Client: The target is the metallopeptidase MepB from Actinomycetes.

Target sequence: MRFRSFEQYAAAKDLNCHVAPEEQNSDYQSGIVEISEATWHIRTARTTPTKKGAFVAFWTRNDAGETVPFSPHNVRGGLLVFVEQDEHRGVFTFTAPHLERLGITSGSAAGKRGFRVYPSWCTGLNPQAAATQRAQAPAFSFY

Starting minibinder: NKKEDRKFKALAKLFKKEGVTLSREAFSEYMSNNGDVVFSKPVSPEEADLFLKNFDEIDKVLEAQ

This is the structural model for those sequences.
Amino acid sequence: MRFRSFEQYAAAKDLNCHVAPEEQNSDYQSGIVEISEATWHIRTARTTPTKKGAFVAFWTRNDAGETVPFSPHNVRGGLLVFVEQDEHRGVFTFTAPHLERLGITSGSAAGKRGFRVYPSWCTGLNPQAAATQRAQAPAFSFY
Amino acid sequence: NKKEDRKFKALAKLFKKEGVTLSREAFSEYMSNNGDVVFSKPVSPEEADLFLKNFDEIDKVLEAQ
Repeated sequence: MRFRSFEQYAAAKDLNCHVAPEEQNSDYQSGIVEISEATWHIRTARTTPTKKGAFVAFWTRNDAGETVPFSPHNVRGGLLVFVEQDEHRGVFTFTAPHLERLGITSGSAAGKRGFRVYPSWCTGLNPQAAATQRAQAPAFSFY
Repeated sequence: NKKEDRKFKALAKLFKKEGVTLSREAFSEYMSNNGDVVFSKPVSPEEADLFLKNFDEIDKVLEAQ
């Protein structure tokens, strides 16, 4: 069950895709998958008891062995982030340009090594989390 | 300020228990990014790994202050 979230998503979408494991960020069901001639990173975010939404790690190593954000040049087509909370299942399909607008990849922004996602079912968010939810919403869908 | 110093000291103790020295720079960046893990410069794997692996315990410690 290394890629449980993606496998449920693929079954729901009638996709027949093979996931290549990604060794980094292994606590997040991390992998690389080809869908319709585009290559995607996949992650499953983790729920935490102290904050709403879910947390996901998305980082790589540079040649010096340091933990750095992905660049716009190495995120491929983008990133799928799966979230399962209670009976809800959703996915964020973050394209490479969307990741850049969110400041997740390094470029004009410093980039992020981990960040929170807020599915549409999260309510009662503080203003900053609510703004993040709105910025993420174009990528969000149930599966 | 006094509240931020309490938070830094509490988190530094958690990091020290894991054998890692928390830098003030890494702490300040974490606090200013609302729980997202952002650093202006490449960081050692040790500090980054603790933020990324222990994020829930970190948030619990900070909320307790």

Consultant: All structures and binding effects here are computed estimates that experiments would have to confirm.

Client: Is the binder with Asp56→Glu and Lys60→Phe worth pursuing?

Consultant: No, it is predicted to bind far worse. Both original residues sit on the binder's third helix and rest against target Pro49. Bulkier replacements may fit poorly there, but the design has no reliable pose to inspect. The starting design remains the incumbent.

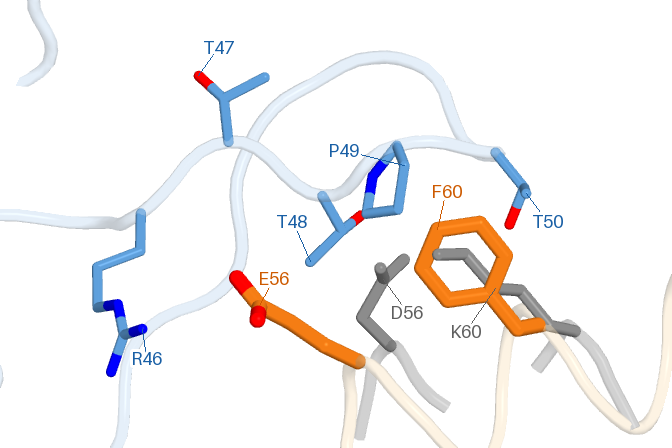
Asp56→Glu and Lys60→Phe near target Arg46 and Pro49, with old side chains gray, new ones orange and target residues blue. Dashes in these pictures mark polar contacts in a single prediction; the description keeps to bonds found in a majority of the models.

Client: Do Pro45→Tyr and Lys60→Met make a better or a worse binder?

Consultant: A much worse one, by prediction. Binder Pro45, in helix 3, only grazes target Arg61, Gly65 and Thr67, while Lys60 meets target Pro49. Tyrosine might crowd its surroundings, though without a dependable pose the cause stays open.

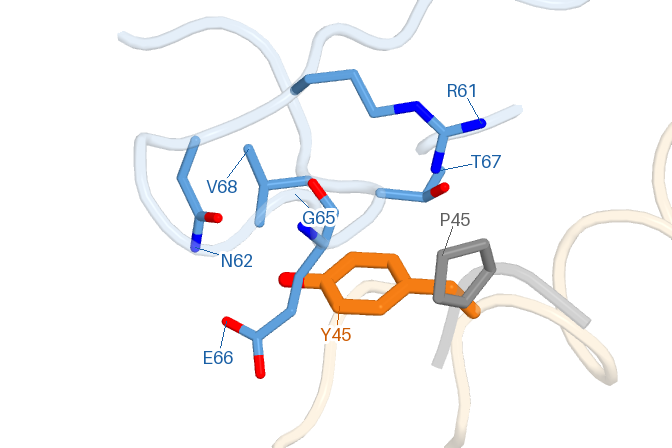
Pro45→Tyr laid onto the earlier design's pose, near target Arg61, Gly65 and Thr67.

Client: Do Val38→Ile and Asp59→Glu impair binding?

Consultant: No, predicted binding stays about the same. Binder loop residue 38 leaves target Lys112 and merely brushes Arg113. On helix 3, Glu59 still lies against target Lys51 but lacks the aspartate's salt bridge. The incumbent stays.

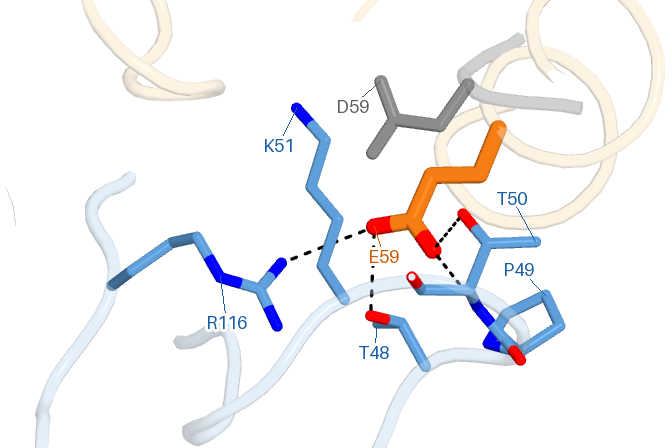
Asp59→Glu near target Thr48, Lys51 and Arg116.

Client: True or false: relative to the incumbent, Asp36→Val with Pro45→Tyr would favor binding.

Consultant: False; the pair is expected to disfavor it strongly. Binder loop residue Asp36 forms a salt bridge with target Lys112, contacts Phe115 and hydrogen-bonds to the Arg116 backbone. Valine's side chain can make neither polar link. However, no trustworthy pose emerges, and Tyr45 may share the blame.

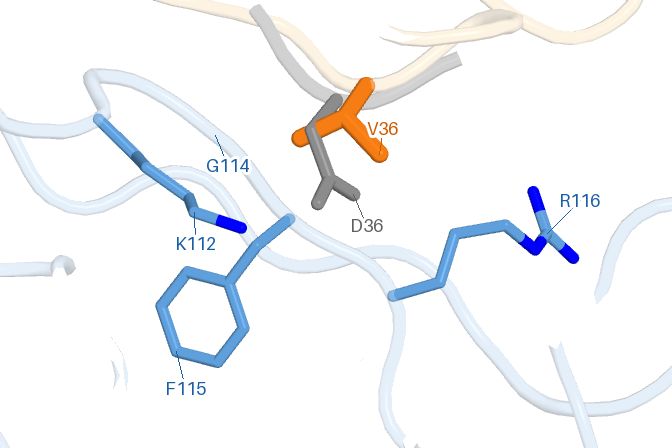
Asp36→Val laid onto the earlier design's pose, near target Lys112, Phe115 and Arg116.

Client: Explain briefly how Gly35→Ala and Asp36→Gln change binding.

Consultant: They sharply erode predicted binding, leaving the binder's placement uncertain. Glutamine lacks the charge that pairs Asp36 with target Lys112. Binder Gly35 hardly touches target Lys51 and Phe55, but may permit a loop shape that alanine resists.

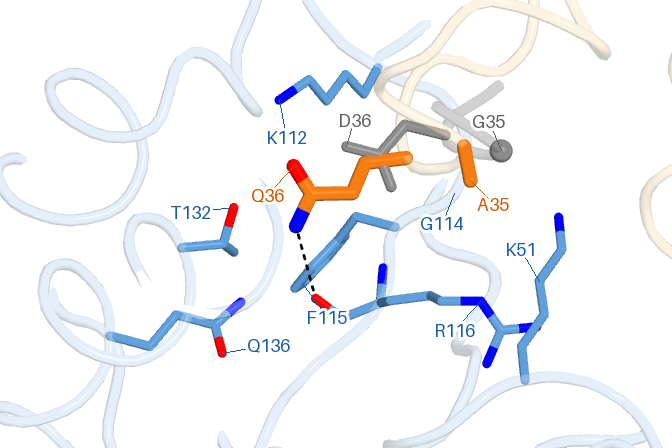
Gly35→Ala and Asp36→Gln near target Lys51, Lys112 and Arg116.

Client: Is the design with Ala48→Arg and Asp49→Thr worth pursuing?

Consultant: No, it is modelled to bind worse. On helix 3, Ala48 rests on target Thr67, whereas Arg48 lies against target Arg113, where like charges probably repel. Thr49 loses the aspartate's faint contacts with target Arg61 and Thr67. Binder Phe39 also stops packing against Arg113.

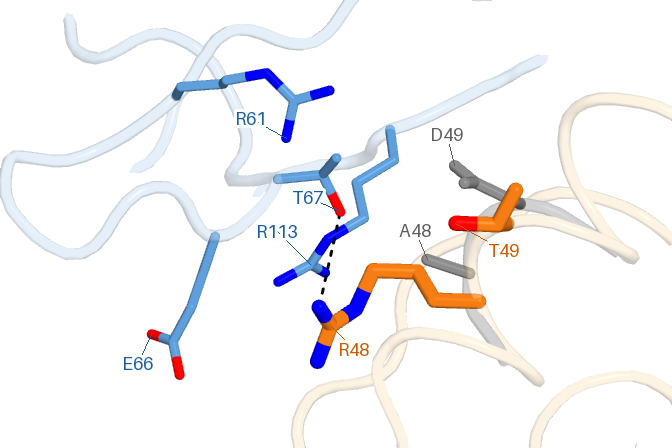
Ala48→Arg and Asp49→Thr near target Arg61, Thr67 and Arg113.

Client: Do Pro45→Ser and Asp59→Glu give a better or a worse binder?

Consultant: A far better one in the predictions, and it becomes the incumbent. Binder Glu59 trades the salt bridge to target Lys51 for one to Arg116, hydrogen-bonds to Thr48 and Thr50, and nestles against Pro49 and Lys51. Ser45 only skims target Glu66 and Thr67. Glutamate's longer reach plausibly helps, but it brings no gain alongside Ile38, so the benefit seems to depend on its company.

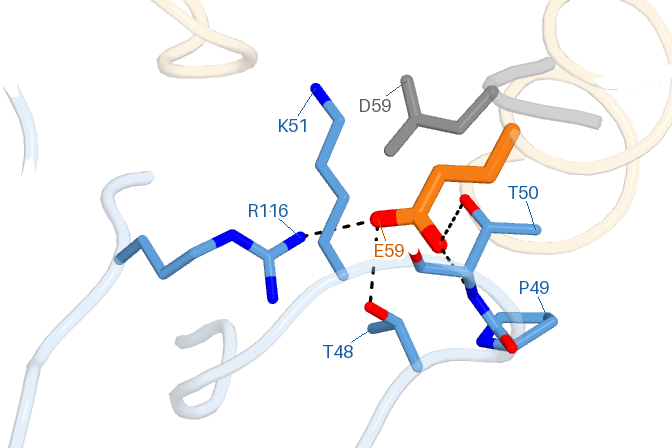
Asp59→Glu near target Thr48, Thr50, Lys51 and Arg116.

Client: Do Asp49→Pro and Glu59→Pro impair binding?

Consultant: Yes, predicted binding is severely impaired, with no credible pose. In the incumbent, Asp49 forms a salt bridge with target Arg61 and a hydrogen bond with Thr67. Proline can replace neither these nor Glu59's polar links, and probably distorts helix 3.

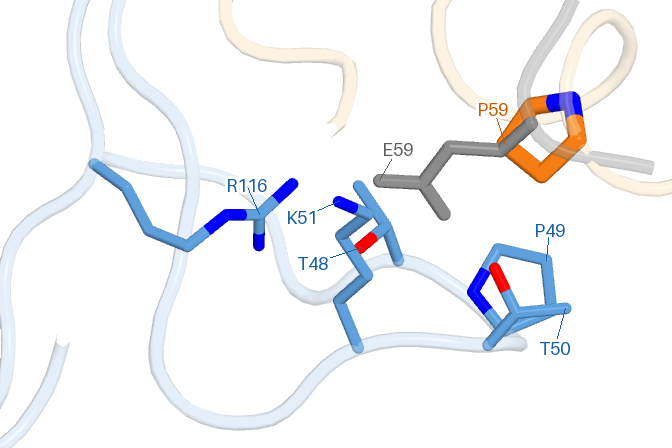
Glu59→Pro near target Thr48, Thr50 and Arg116.

Client: True or false: Asn33→Gly with Asp49→Glu would favor binding.

Consultant: False; computed binding is worse. Binder residue 33, in helix 2, loses its light touch on target Gln128, and neighbouring Asn34 stops packing there. Glu49 keeps the links to target Arg61 and Thr67 and adds contact with Trp59. Glycine may loosen the helix, but neither change is tested alone.

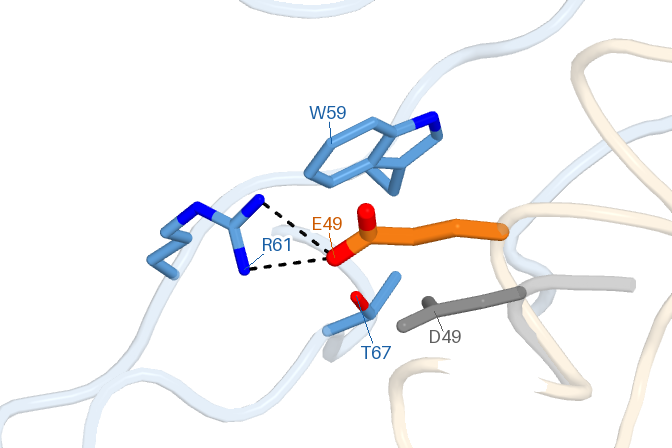
Asp49→Glu near target Trp59, Arg61 and Thr67.

Client: How do Val38→Thr and Asp49→Glu change binding?

Consultant: They erode it greatly, according to the predictions. Binder Thr38 stays against target Lys112 and gains a backbone hydrogen bond to Arg113. Glu49 keeps the salt bridge to target Arg61 but touches Thr67 without hydrogen bonding. These small shifts do not explain so large a drop.

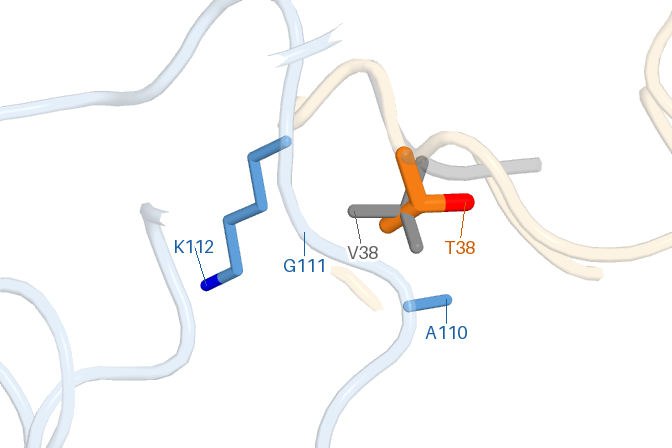
Val38→Thr near target Ala110, Gly111 and Lys112.

Client: Are Leu52→Ile and Phe55→Gln in the binder worth pursuing?

Consultant: Yes, this design is predicted to bind better and becomes the incumbent. Both changes lie on helix 3. Ile52 preserves leucine's packing against target Trp59 and Arg113. Gln55 still meets the target's Phe55 but gives up Thr48, while binder Glu59 gains packing on target Thr48 and Thr50. Removing the ring may let that glutamate settle closer, though Ile52 could also contribute.

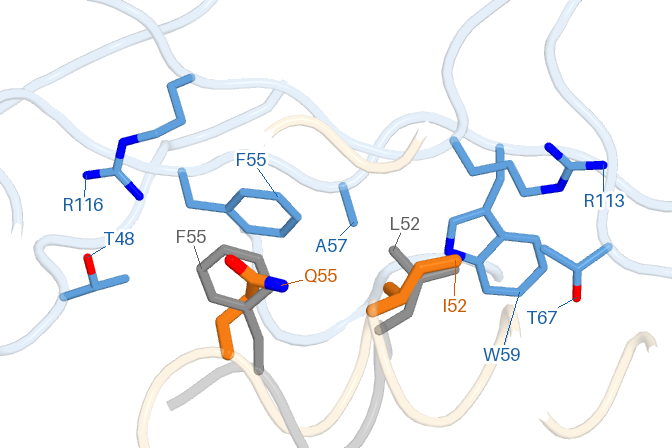
Binder Leu52→Ile and Phe55→Gln near target Thr48, Phe55, Trp59 and Arg113.

Client: Is the binder better or worse with Val37→Asn and Glu63→His?

Consultant: Worse, as modelled. Binder loop residue Val37 leans on target Phe55 and pairs its backbone with those of Arg113 and Gly114. Asn37 instead hydrogen-bonds to target Lys112, and binder Asp36 abandons Lys112 and Phe115 for target Lys51. This suggests that the nonpolar valine holds the loop in position. On helix 3, His63 keeps the glutamate's contact with target Thr50.

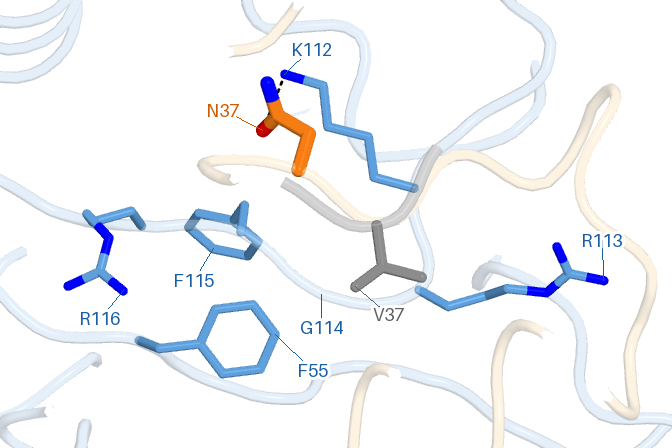
Val37→Asn near target Phe55, Lys112, Arg113 and Gly114.

Client: Do Gln55→Thr and Glu59→Gln impair binding?

Consultant: Yes, a large loss is predicted. Binder Thr55 still touches target Phe55, but Gln59 retains only packing on target Lys51, losing the hydrogen bonds and the Arg116 salt bridge. Glutamine is about as long as glutamate, so the missing charge is a likely factor.

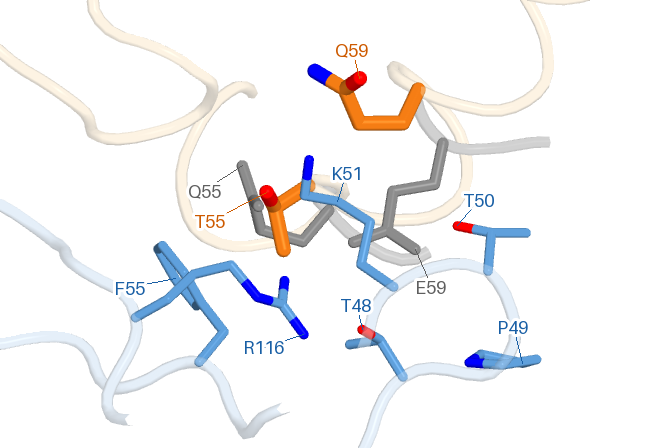
Gln55→Thr and Glu59→Gln near target Thr50, Lys51, Phe55 and Arg116.

Client: True or false: Val38→Lys with Gln55→Phe would favor binding.

Consultant: False; expected binding falls steeply, and there is no convincing pose. Binder Val38 lies against target Lys112, where another lysine could be repelled. The other change returns a bulky ring to the spot facing target Phe55, and the two effects cannot be separated.

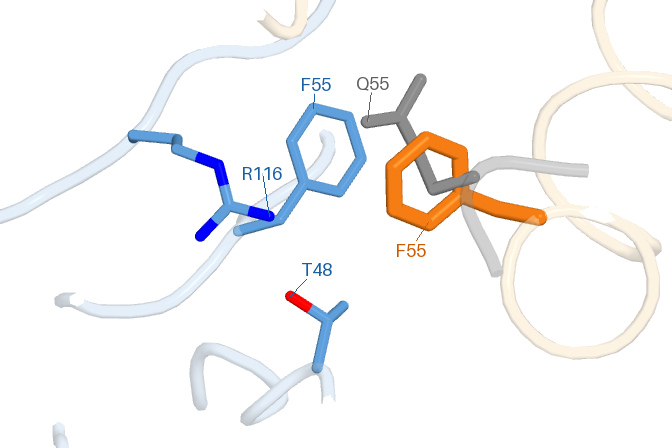
Binder Gln55→Phe near target Thr48, Phe55 and Arg116.

Client: Explain briefly what Gln55→Phe and Glu59→Asp do to binding.

Consultant: They erode predicted binding heavily. The binder's restored ring touches target Arg46 and Thr48 as well as Phe55, but Asp59 keeps only target Lys51 as a partner, with a salt bridge. Extra packing apparently cannot make up for the glutamate's network.

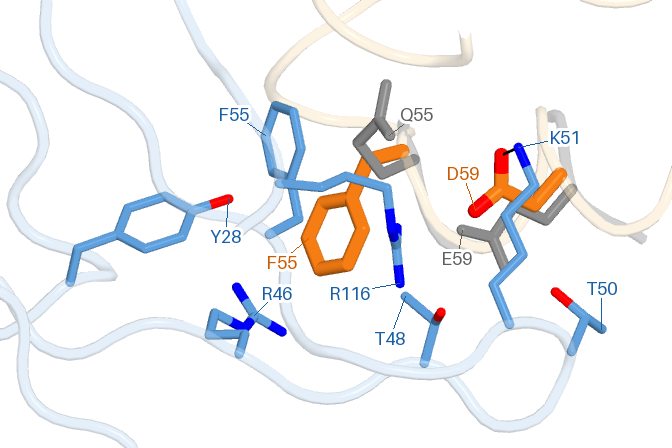
Gln55→Phe and Glu59→Asp near target Arg46, Thr48, Lys51 and Phe55.

Client: Is the design with Gly35→Asp and Glu59→Asp worth pursuing?

Consultant: No, it is computed to bind worse. Both new aspartates form salt bridges with target Lys51. With binder Gln55 present, Asp59 keeps hydrogen bonds to target Thr48 and Thr50, yet still misses Arg116. Its shorter reach may be the cost, as may losing the loop's glycine.

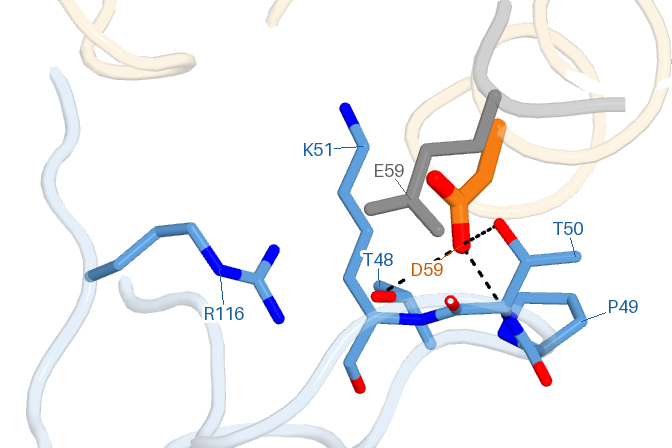
Glu59→Asp near target Thr48, Thr50, Lys51 and Arg116.

Client: Do Asn33→Ala and Ala48→Trp make a better or a worse binder?

Consultant: A far worse one is predicted. Binder Ala33 grazes target Gln128 as asparagine does, and Trp48 presses on target Arg113, which alanine barely reaches. The contacts offer no clear explanation, although tryptophan may be too bulky here.

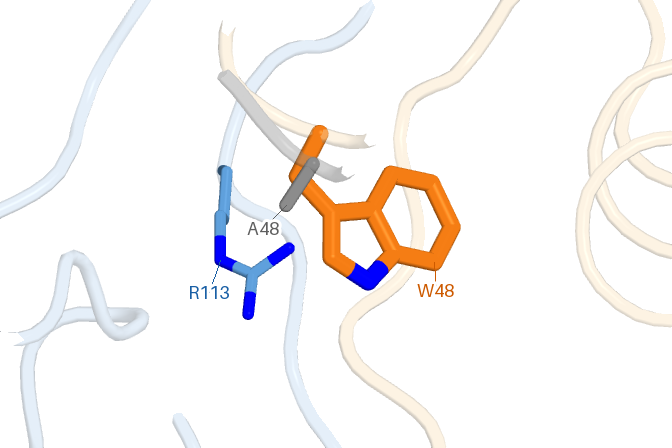
Ala48→Trp beside target Arg113.

Client: Do Val38→Thr and Lys60→Arg impair binding?

Consultant: No, they improve predicted binding, and both are kept. Binder Thr38, shaped like valine but bearing a hydroxyl, stays against target Lys112 and adds a hydrogen bond to the Gly111 backbone. Arg60 rests on target Pro49 as lysine does, and binder Ala48 gains packing on target Arg113. The Gly111 bond may help, and it is absent from the poorer design combining Thr38 with Glu49, but neither change can take sole credit.

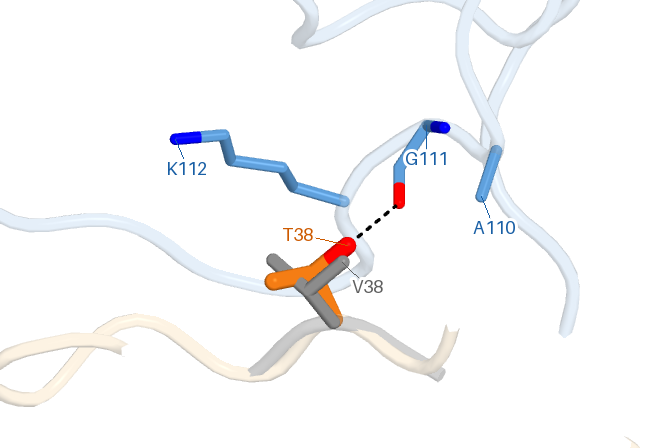
Val38→Thr near target Ala110, Gly111 and Lys112.

Client: Which design is best overall?

Consultant: This incumbent, carrying Val38→Thr, Pro45→Ser, Leu52→Ile, Phe55→Gln, Asp59→Glu and Lys60→Arg. It is predicted to bind far better than the start, with a confidently modelled interface.

Final sequence: NKKEDRKFKALAKLFKKEGVTLSREAFSEYMSNNGDVTFSKPVSSEEADLFIKNQDEIERVLEAQ

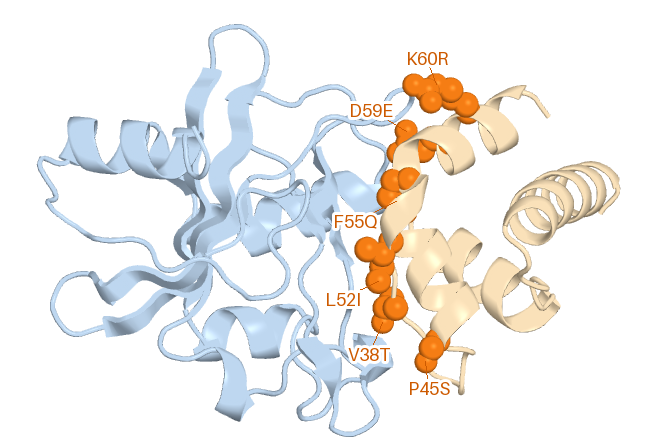
The whole final complex, with the target pale blue, the binder pale orange and side chains that differ from the start as orange spheres.

Client: What does this target want from a binder?

Consultant: Since the changes come in pairs, single-position preferences are inferences. On helix 3, the predictions favor glutamate at 59, with the charge and reach to join target Thr48, Thr50 and Arg116. They favor glutamine at 55 against target Phe55, together with nonpolar isoleucine at 52 against target Trp59 and Arg113. Small residues suit binder positions 45 and 48, aspartates at 49 and 56 engage target Thr67 and Arg46 respectively, and arginine at 60 covers target Pro49.

In the binder's loop, they favor flexible Gly35, acidic Asp36 for target Lys112, and nonpolar Val37 against target Phe55, its backbone paired with Arg113 and Gly114. Position 38 suits a compact branched residue, such as threonine bonded to target Gly111.

The predictions argue against bulk at binder positions 45 and 48, positive charge at 38 or 48 beside the target's Lys112 and Arg113, prolines at 49 and 59, neutralizing Asp36, and shortening or neutralizing Glu59.